Fitting a nanobody to the UPF0235 protein UZ18_ATM001000676

How can one binder satisfy acidic, basic and oily groups that lie side by side? This site on UZ18_ATM001000676, a UPF0235 protein from Armatimonadota, mixes all three. The structures here are computed, and every verdict on binding is a prediction drawn from them, not a measurement.

Target: MKCEFDVKVVPKSSANKMEATEAGIKVWVTAPPVDGQANRAVVRLVADRLGVAPSRVEIVRGHVWKTKTLAVEGLSLEQAISALQGSSEREKGK

Starting nanobody: QVQLVESGGALVQPGGSLRLSCAASGRTSSIDAMRWYRQAPGKEREWVAYINWRDGLALYEDSVKGRFTISRDDARNTVYLQMNSLKPEDTAVYYCAAEEIGPEGDYDYWGQGTQVTVSS

A model of the two together, with the target as the first chain:
Amino acid sequence: MKCEFDVKVVPKSSANKMEATEAGIKVWVTAPPVDGQANRAVVRLVADRLGVAPSRVEIVRGHVWKTKTLAVEGLSLEQAISALQGSSEREKGK
Amino acid sequence: QVQLVESGGALVQPGGSLRLSCAASGRTSSIDAMRWYRQAPGKEREWVAYINWRDGLALYEDSVKGRFTISRDDARNTVYLQMNSLKPEDTAVYYCAAEEIGPEGDYDYWGQGTQVTVSS
Repeated sequence: MKCEFDVKVVPKSSANKMEATEAGIKVWVTAPPVDGQANRAVVRLVADRLGVAPSRVEIVRGHVWKTKTLAVEGLSLEQAISALQGSSEREKGK
Repeated sequence: QVQLVESGGALVQPGGSLRLSCAASGRTSSIDAMRWYRQAPGKEREWVAYINWRDGLALYEDSVKGRFTISRDDARNTVYLQMNSLKPEDTAVYYCAAEEIGPEGDYDYWGQGTQVTVSS
């Protein structure tokens, strides 16, 4: 199975993170937006956050723009949403 | 260039259901995402739900998850917010917003709002 979804990327950030927000899915990377560095950091971060191998994550659209389309193998869209909004909720009971 | 009109706000009892509509007109092909916000008297506006216009990905604020559903009708250029299990704290003016992402920057279009009141 495979899904595609858009992310908004913020390069040169103070931390690497991926969050579901009111503006959609946002990805912050510390890497600068040069020589593909930010794009590679996005792939690694997304793969780690979603629990898939980096080879399963591909930027399929969004060349140098802040909004990129990702394709992820091994997850449905529902599973990706659950990983971002559902699984982190276990920490809300602290 | 995009006009939004909300409708469907009403007075409902706790535990009831209501469906809000947000009809878009104008240059609707430029819309990248749609959102619902709400504002209760004396409080700051808060985000409720988001839907990506291209892929239909839906996201929700924690307090409405499992009760509210955002959806889109492509044929009518309309976004809906189905609200179930309504509580008095859901009382607010509900606004829809459309996001346009362009080369010169992002721009948001806003509707005028529709009043939802949950009271016994």

Numbering runs sequentially along each chain, with no antibody scheme. Every swap is made in the incumbent, the best binder so far.

1. Q: What follows from aspartate in place of Asn52 (CDR2) and serine in place of Gly105 (CDR3)? A: A large predicted loss, with no reliable pose. Asn52 hydrogen-bonds to target Asp6, while Gly105 has no steady partner. Repulsion between two acids is plausible, though neither swap is isolated.

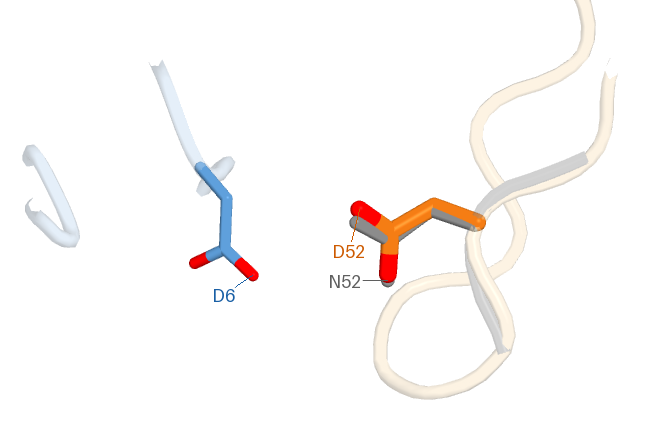
Aspartate (new, orange) in place of Asn52 (old, gray), overlaid on the earlier pose by target Asp6 (blue). Only one of the repeated predictions is pictured each time, with dashes for its possible hydrogen bonds; a bond that most other predictions lack is treated as absent in the text.

2. Q: And glutamine in place of Asn52? A: This candidate is more likely to bind, by the model, and becomes the incumbent. The longer neutral amide rests against target Asp6 and now hydrogen-bonds to its backbone, suggesting that reach matters. Binder Asp55 also meets target Glu4, despite their like charges.

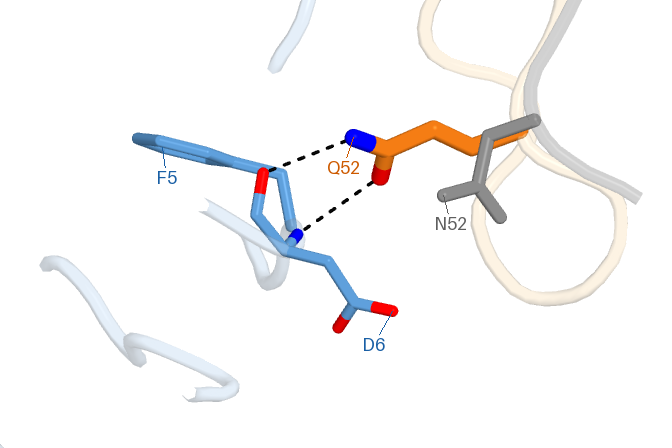
Glutamine in place of Asn52, with target Phe5 and Asp6.

3. Q: What about aspartate in place of Gln52 and glutamate in place of Asp55, both in CDR2? A: They are predicted to destabilize the complex greatly. No dependable pose emerges, but trading Gln52's hydrogen-bond donor for another acid probably sits badly with target Glu4 and Asp6.

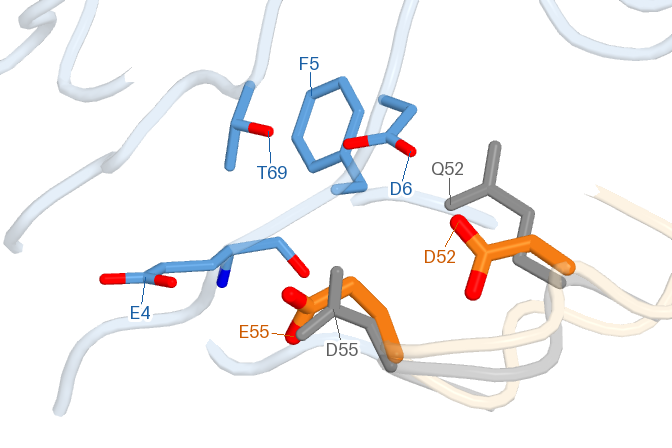
Aspartate at 52 and glutamate at 55, with target Glu4, Phe5 and Asp6.

4. Q: How do tyrosine in place of Asp32 (CDR1) and histidine in place of Asp55 fare? A: They give a predicted gain, and both are kept. Asp32 has no lasting contact, whereas Tyr32 lies against target Asp6, Lys8 and Thr67. His55 replaces like-charge encounters with hydrogen bonds to target Asp6 and the Glu4 backbone. Either swap could outweigh the lost salt bridge between binder Arg54 and target Asp6.

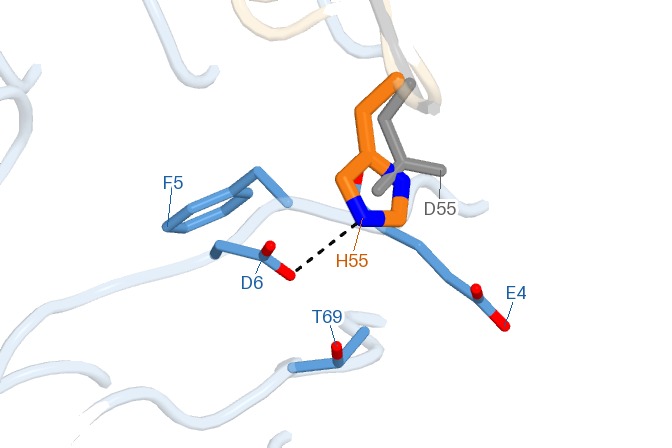
Histidine in place of Asp55, with target Glu4, Phe5 and Asp6.

5. Q: What does alanine in place of Trp53 (CDR2) do? A: It is predicted to be harmless, and the incumbent stays. Neither side chain steadily touches the target. Binder His55 loses its bond to the target Glu4 backbone at no evident cost.

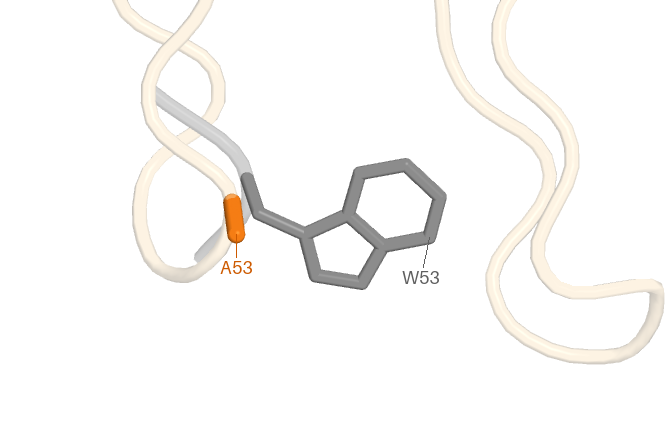
Alanine in place of Trp53, with no target residue close enough to draw.

6. Q: What of threonine in place of Tyr32 and glutamate in place of His55? A: This candidate is less likely to bind, by the model. Threonine gives up the ring's packing, and glutamate puts negative charge beside target Asp6, where histidine offers a hydrogen bond. Both may contribute.

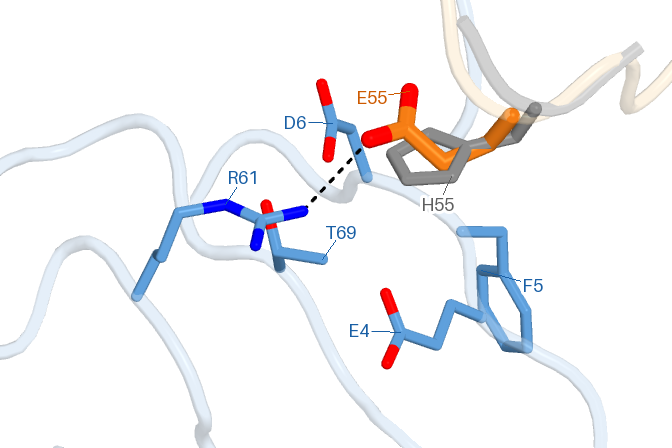
Glutamate in place of His55, with target Glu4, Phe5 and Asp6.

7. Q: How does lysine in place of Gln52 fare? A: It is predicted to be very harmful. Lysine forms a salt bridge with target Asp6 but loses the backbone hydrogen bond, and binder Tyr32 trades some packing for a hydrogen bond. Glutamine's fit apparently matters more than opposite charge.

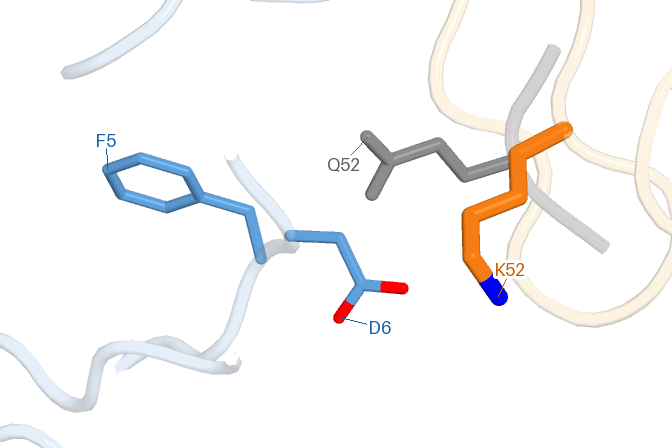
Lysine in place of Gln52, with target Phe5 and Asp6.

8. Q: What follows from asparagine in place of Arg35 (CDR1), lysine in place of Tyr50 and valine in place of Gly56 (both CDR2)? A: A large predicted loss, leaving the pose uncertain. Arg35 and Gly56 only graze the target, while Tyr50 covers its Ala23 and Gly24. Losing that ring is one possible cause.

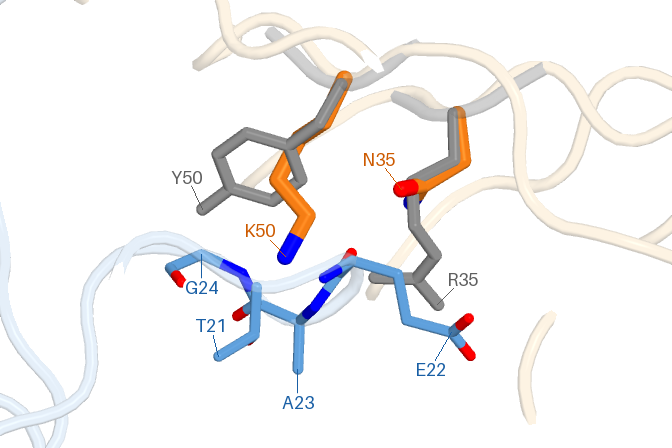
Lysine at 50 and asparagine at 35, overlaid on the earlier pose by target Thr21 to Gly24.

9. Q: What does aspartate in place of Glu104 (CDR3) do? A: The predicted effect is neutral, so the incumbent stays. Neither acid finds a steady partner on the target.

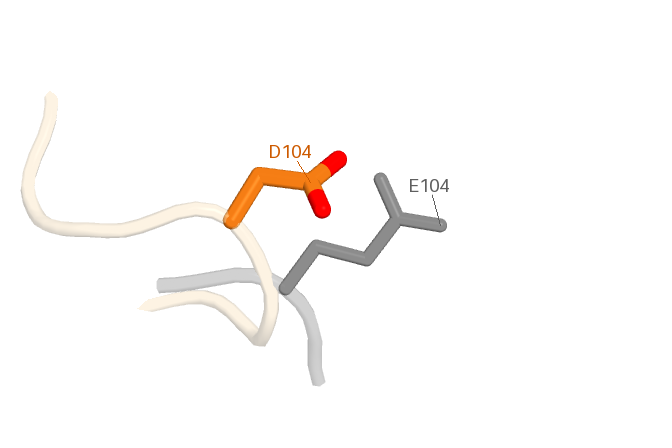
Aspartate in place of Glu104, with no target residue within drawing range.

10. Q: What about tryptophan in place of Tyr32, valine in place of Tyr50 and tryptophan in place of Ile101 (CDR3)? A: Together they are predicted to destabilize the complex strongly. Trp32 still meets target Asp6 and Lys8, and Trp101 newly reaches target Arg61 and Thr67. Val50, however, only brushes the target loop that tyrosine covers, which may outweigh the added packing.

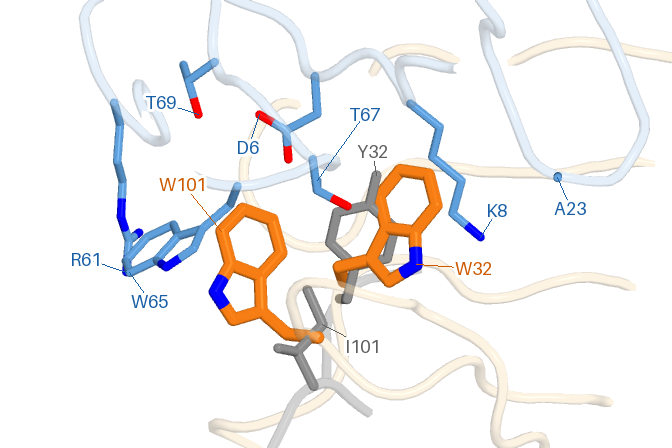
Tryptophans at 32 and 101, with target Asp6, Lys8, Arg61 and Thr67.

11. Q: How does CDR2 take proline in place of Tyr50, tryptophan in place of Leu57 and phenylalanine in place of Ala58? A: The candidate is far less likely to bind, by the model, and cannot be placed reliably. Leu57 nestles among target Phe5, Ile25, Leu77 and Ile81, and Ala58 skims the surface. Large rings may crowd this patch, while proline may distort the binder's backbone.

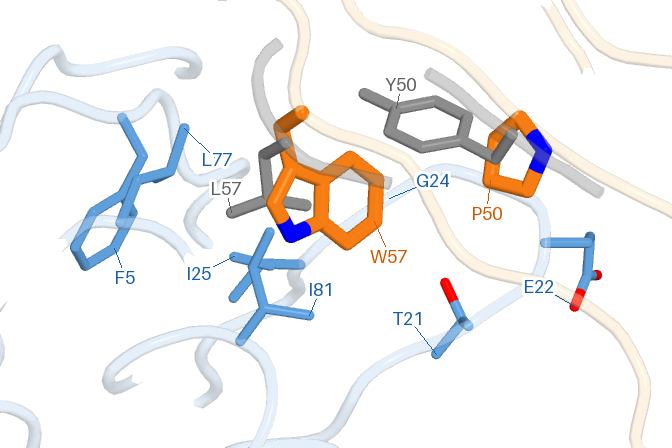
Tryptophan at 57 and proline at 50, with target Phe5, Gly24, Ile25, Leu77 and Ile81.

12. Q: What of phenylalanine in place of Tyr32, arginine in place of Leu57 and lysine in place of Glu99 (CDR3)? A: The predicted loss is large, with no trustworthy pose. Arginine would bring charge into the oily patch, and lysine would turn Glu99's salt bridge with target Lys8 into repulsion. Their effects cannot be separated from losing Tyr32's hydroxyl.

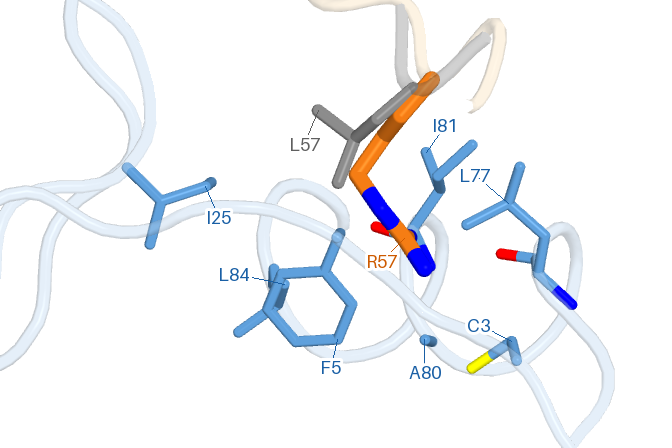
Arginine in place of Leu57, overlaid on the earlier pose by target Phe5, Ile25, Leu77 and Ile81.

13. Q: And methionine in place of Ile101? A: It is predicted to be neither helpful nor harmful, and is not kept. Methionine reaches target Thr67 where isoleucine has no steady contact, so an added contact need not mean a gain.

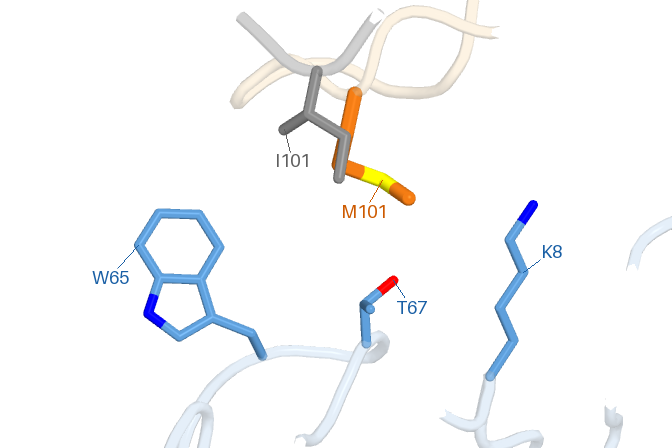
Methionine in place of Ile101, with target Lys8, Trp65 and Thr67.

14. Q: How do leucine in place of Tyr50 and asparagine in place of Gly56 fare? A: The pair is predicted to be harmful. Position 56 grazes target Leu77 either way, but leucine only skims target Ala23 and Gly24. Lost ring packing is the likelier cause, and new polar contacts from binder Arg35 and Arg54 do not compensate.

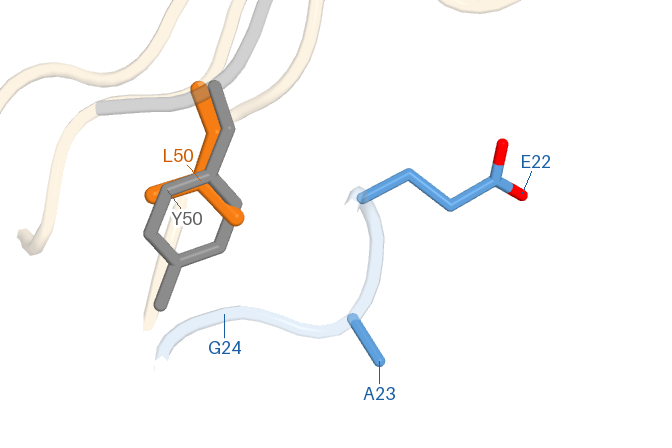
Leucine in place of Tyr50, with target Glu22, Ala23 and Gly24.

15. Q: What follows from threonine in place of Ala58, arginine in place of Pro103 (CDR3) and aspartate in place of Glu104? A: They are predicted to stabilize the complex, giving a new incumbent. Asp104 now forms salt bridges with target Lys8 and Lys66, while position 58 stays marginal and 103 still lacks a partner. Since Asp104 alone changes little in candidate 9, replacing the proline may let the loop bring the acid within reach.

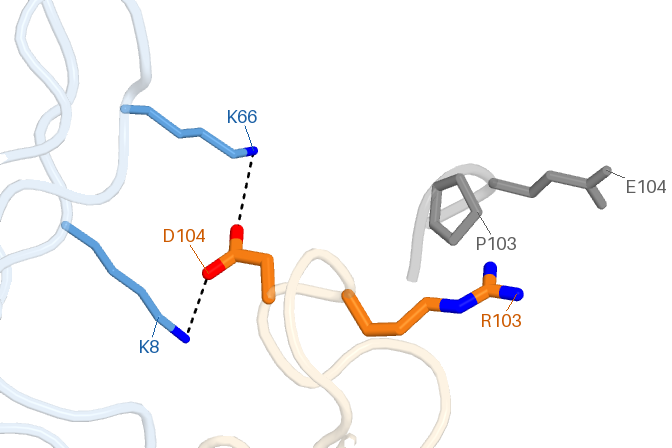
Aspartate at 104 and arginine at 103 by target Lys8 and Lys66, with the old binder overlaid on the new pose.

16. Q: What about lysine in place of Gln52, tyrosine in place of Leu57 and asparagine in place of Leu59 (CDR2)? A: A heavy predicted loss, with the pose unresolved. Lys52 could suffice, judging by candidate 7. The other swaps may disturb nonpolar packing, including Leu59's against target Ala20, Gly24, Ile25 and Gln85.

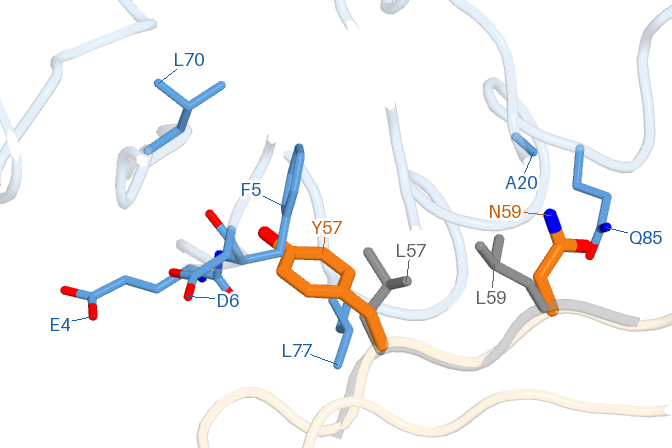
Tyrosine at 57 and asparagine at 59, overlaid on the earlier pose by target Phe5, Ala20, Leu77 and Gln85.

17. Q: How does CDR2 take proline in place of Arg54 and glycine in place of Leu59? A: This candidate is much less likely to bind, by the model, and has no convincing pose. Any relief from moving Arg54's charge away from target Arg61 is presumably outweighed by lost leucine packing, a distorted loop, or both.

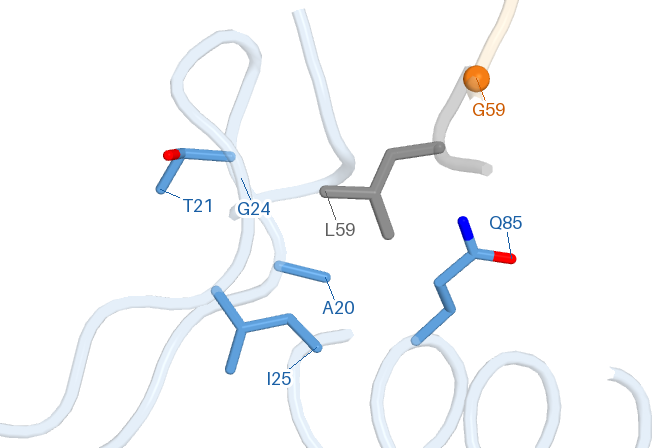
Glycine in place of Leu59, with target Ala20, Gly24, Ile25 and Gln85.

The best design is candidate 15, which is far more likely to bind than the start, by the model. It carries Tyr32, Gln52, His55, Thr58, Arg103 and Asp104.

Final nanobody: QVQLVESGGALVQPGGSLRLSCAASGRTSSIYAMRWYRQAPGKEREWVAYIQWRHGLTLYEDSVKGRFTISRDDARNTVYLQMNSLKPEDTAVYYCAAEEIGRDGDYDYWGQGTQVTVSS

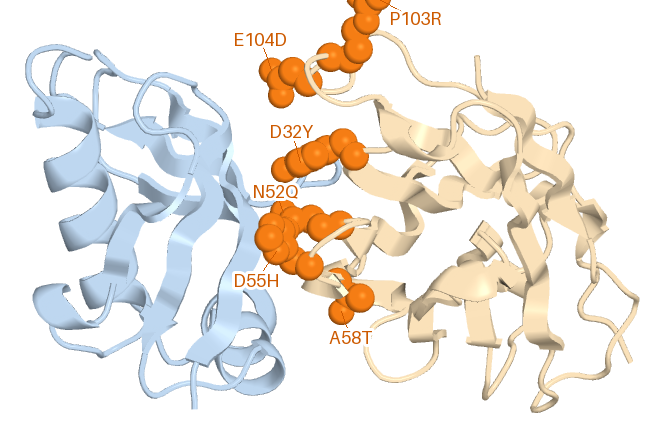
The final complex, with the target pale blue, the binder pale orange and the changed side chains as orange spheres.

What does this target want? The predictions favor an interface centered on CDR2, with leucines at 57 and 59 on the oily patch and tyrosine at 50 over target Ala23 and Gly24. Around target Asp6 they favor neutral hydrogen-bonding side chains: glutamine at 52, the only gain traced to a single swap, and Tyr32 together with His55. Acids at 99 and 104 suit target Lys8 and Lys66 when the loop presents them. In the modeled complex, framework Tyr37 and Trp47 also hold target Glu22, while framework Tyr60 and Lys65 hold target Gln85.

The predictions disfavor lysine at 52. On the weaker evidence of combined swaps, they also argue against acids at 52 or 55, losing the ring at 50, bulk or charge at 57, and small or polar residues at 59.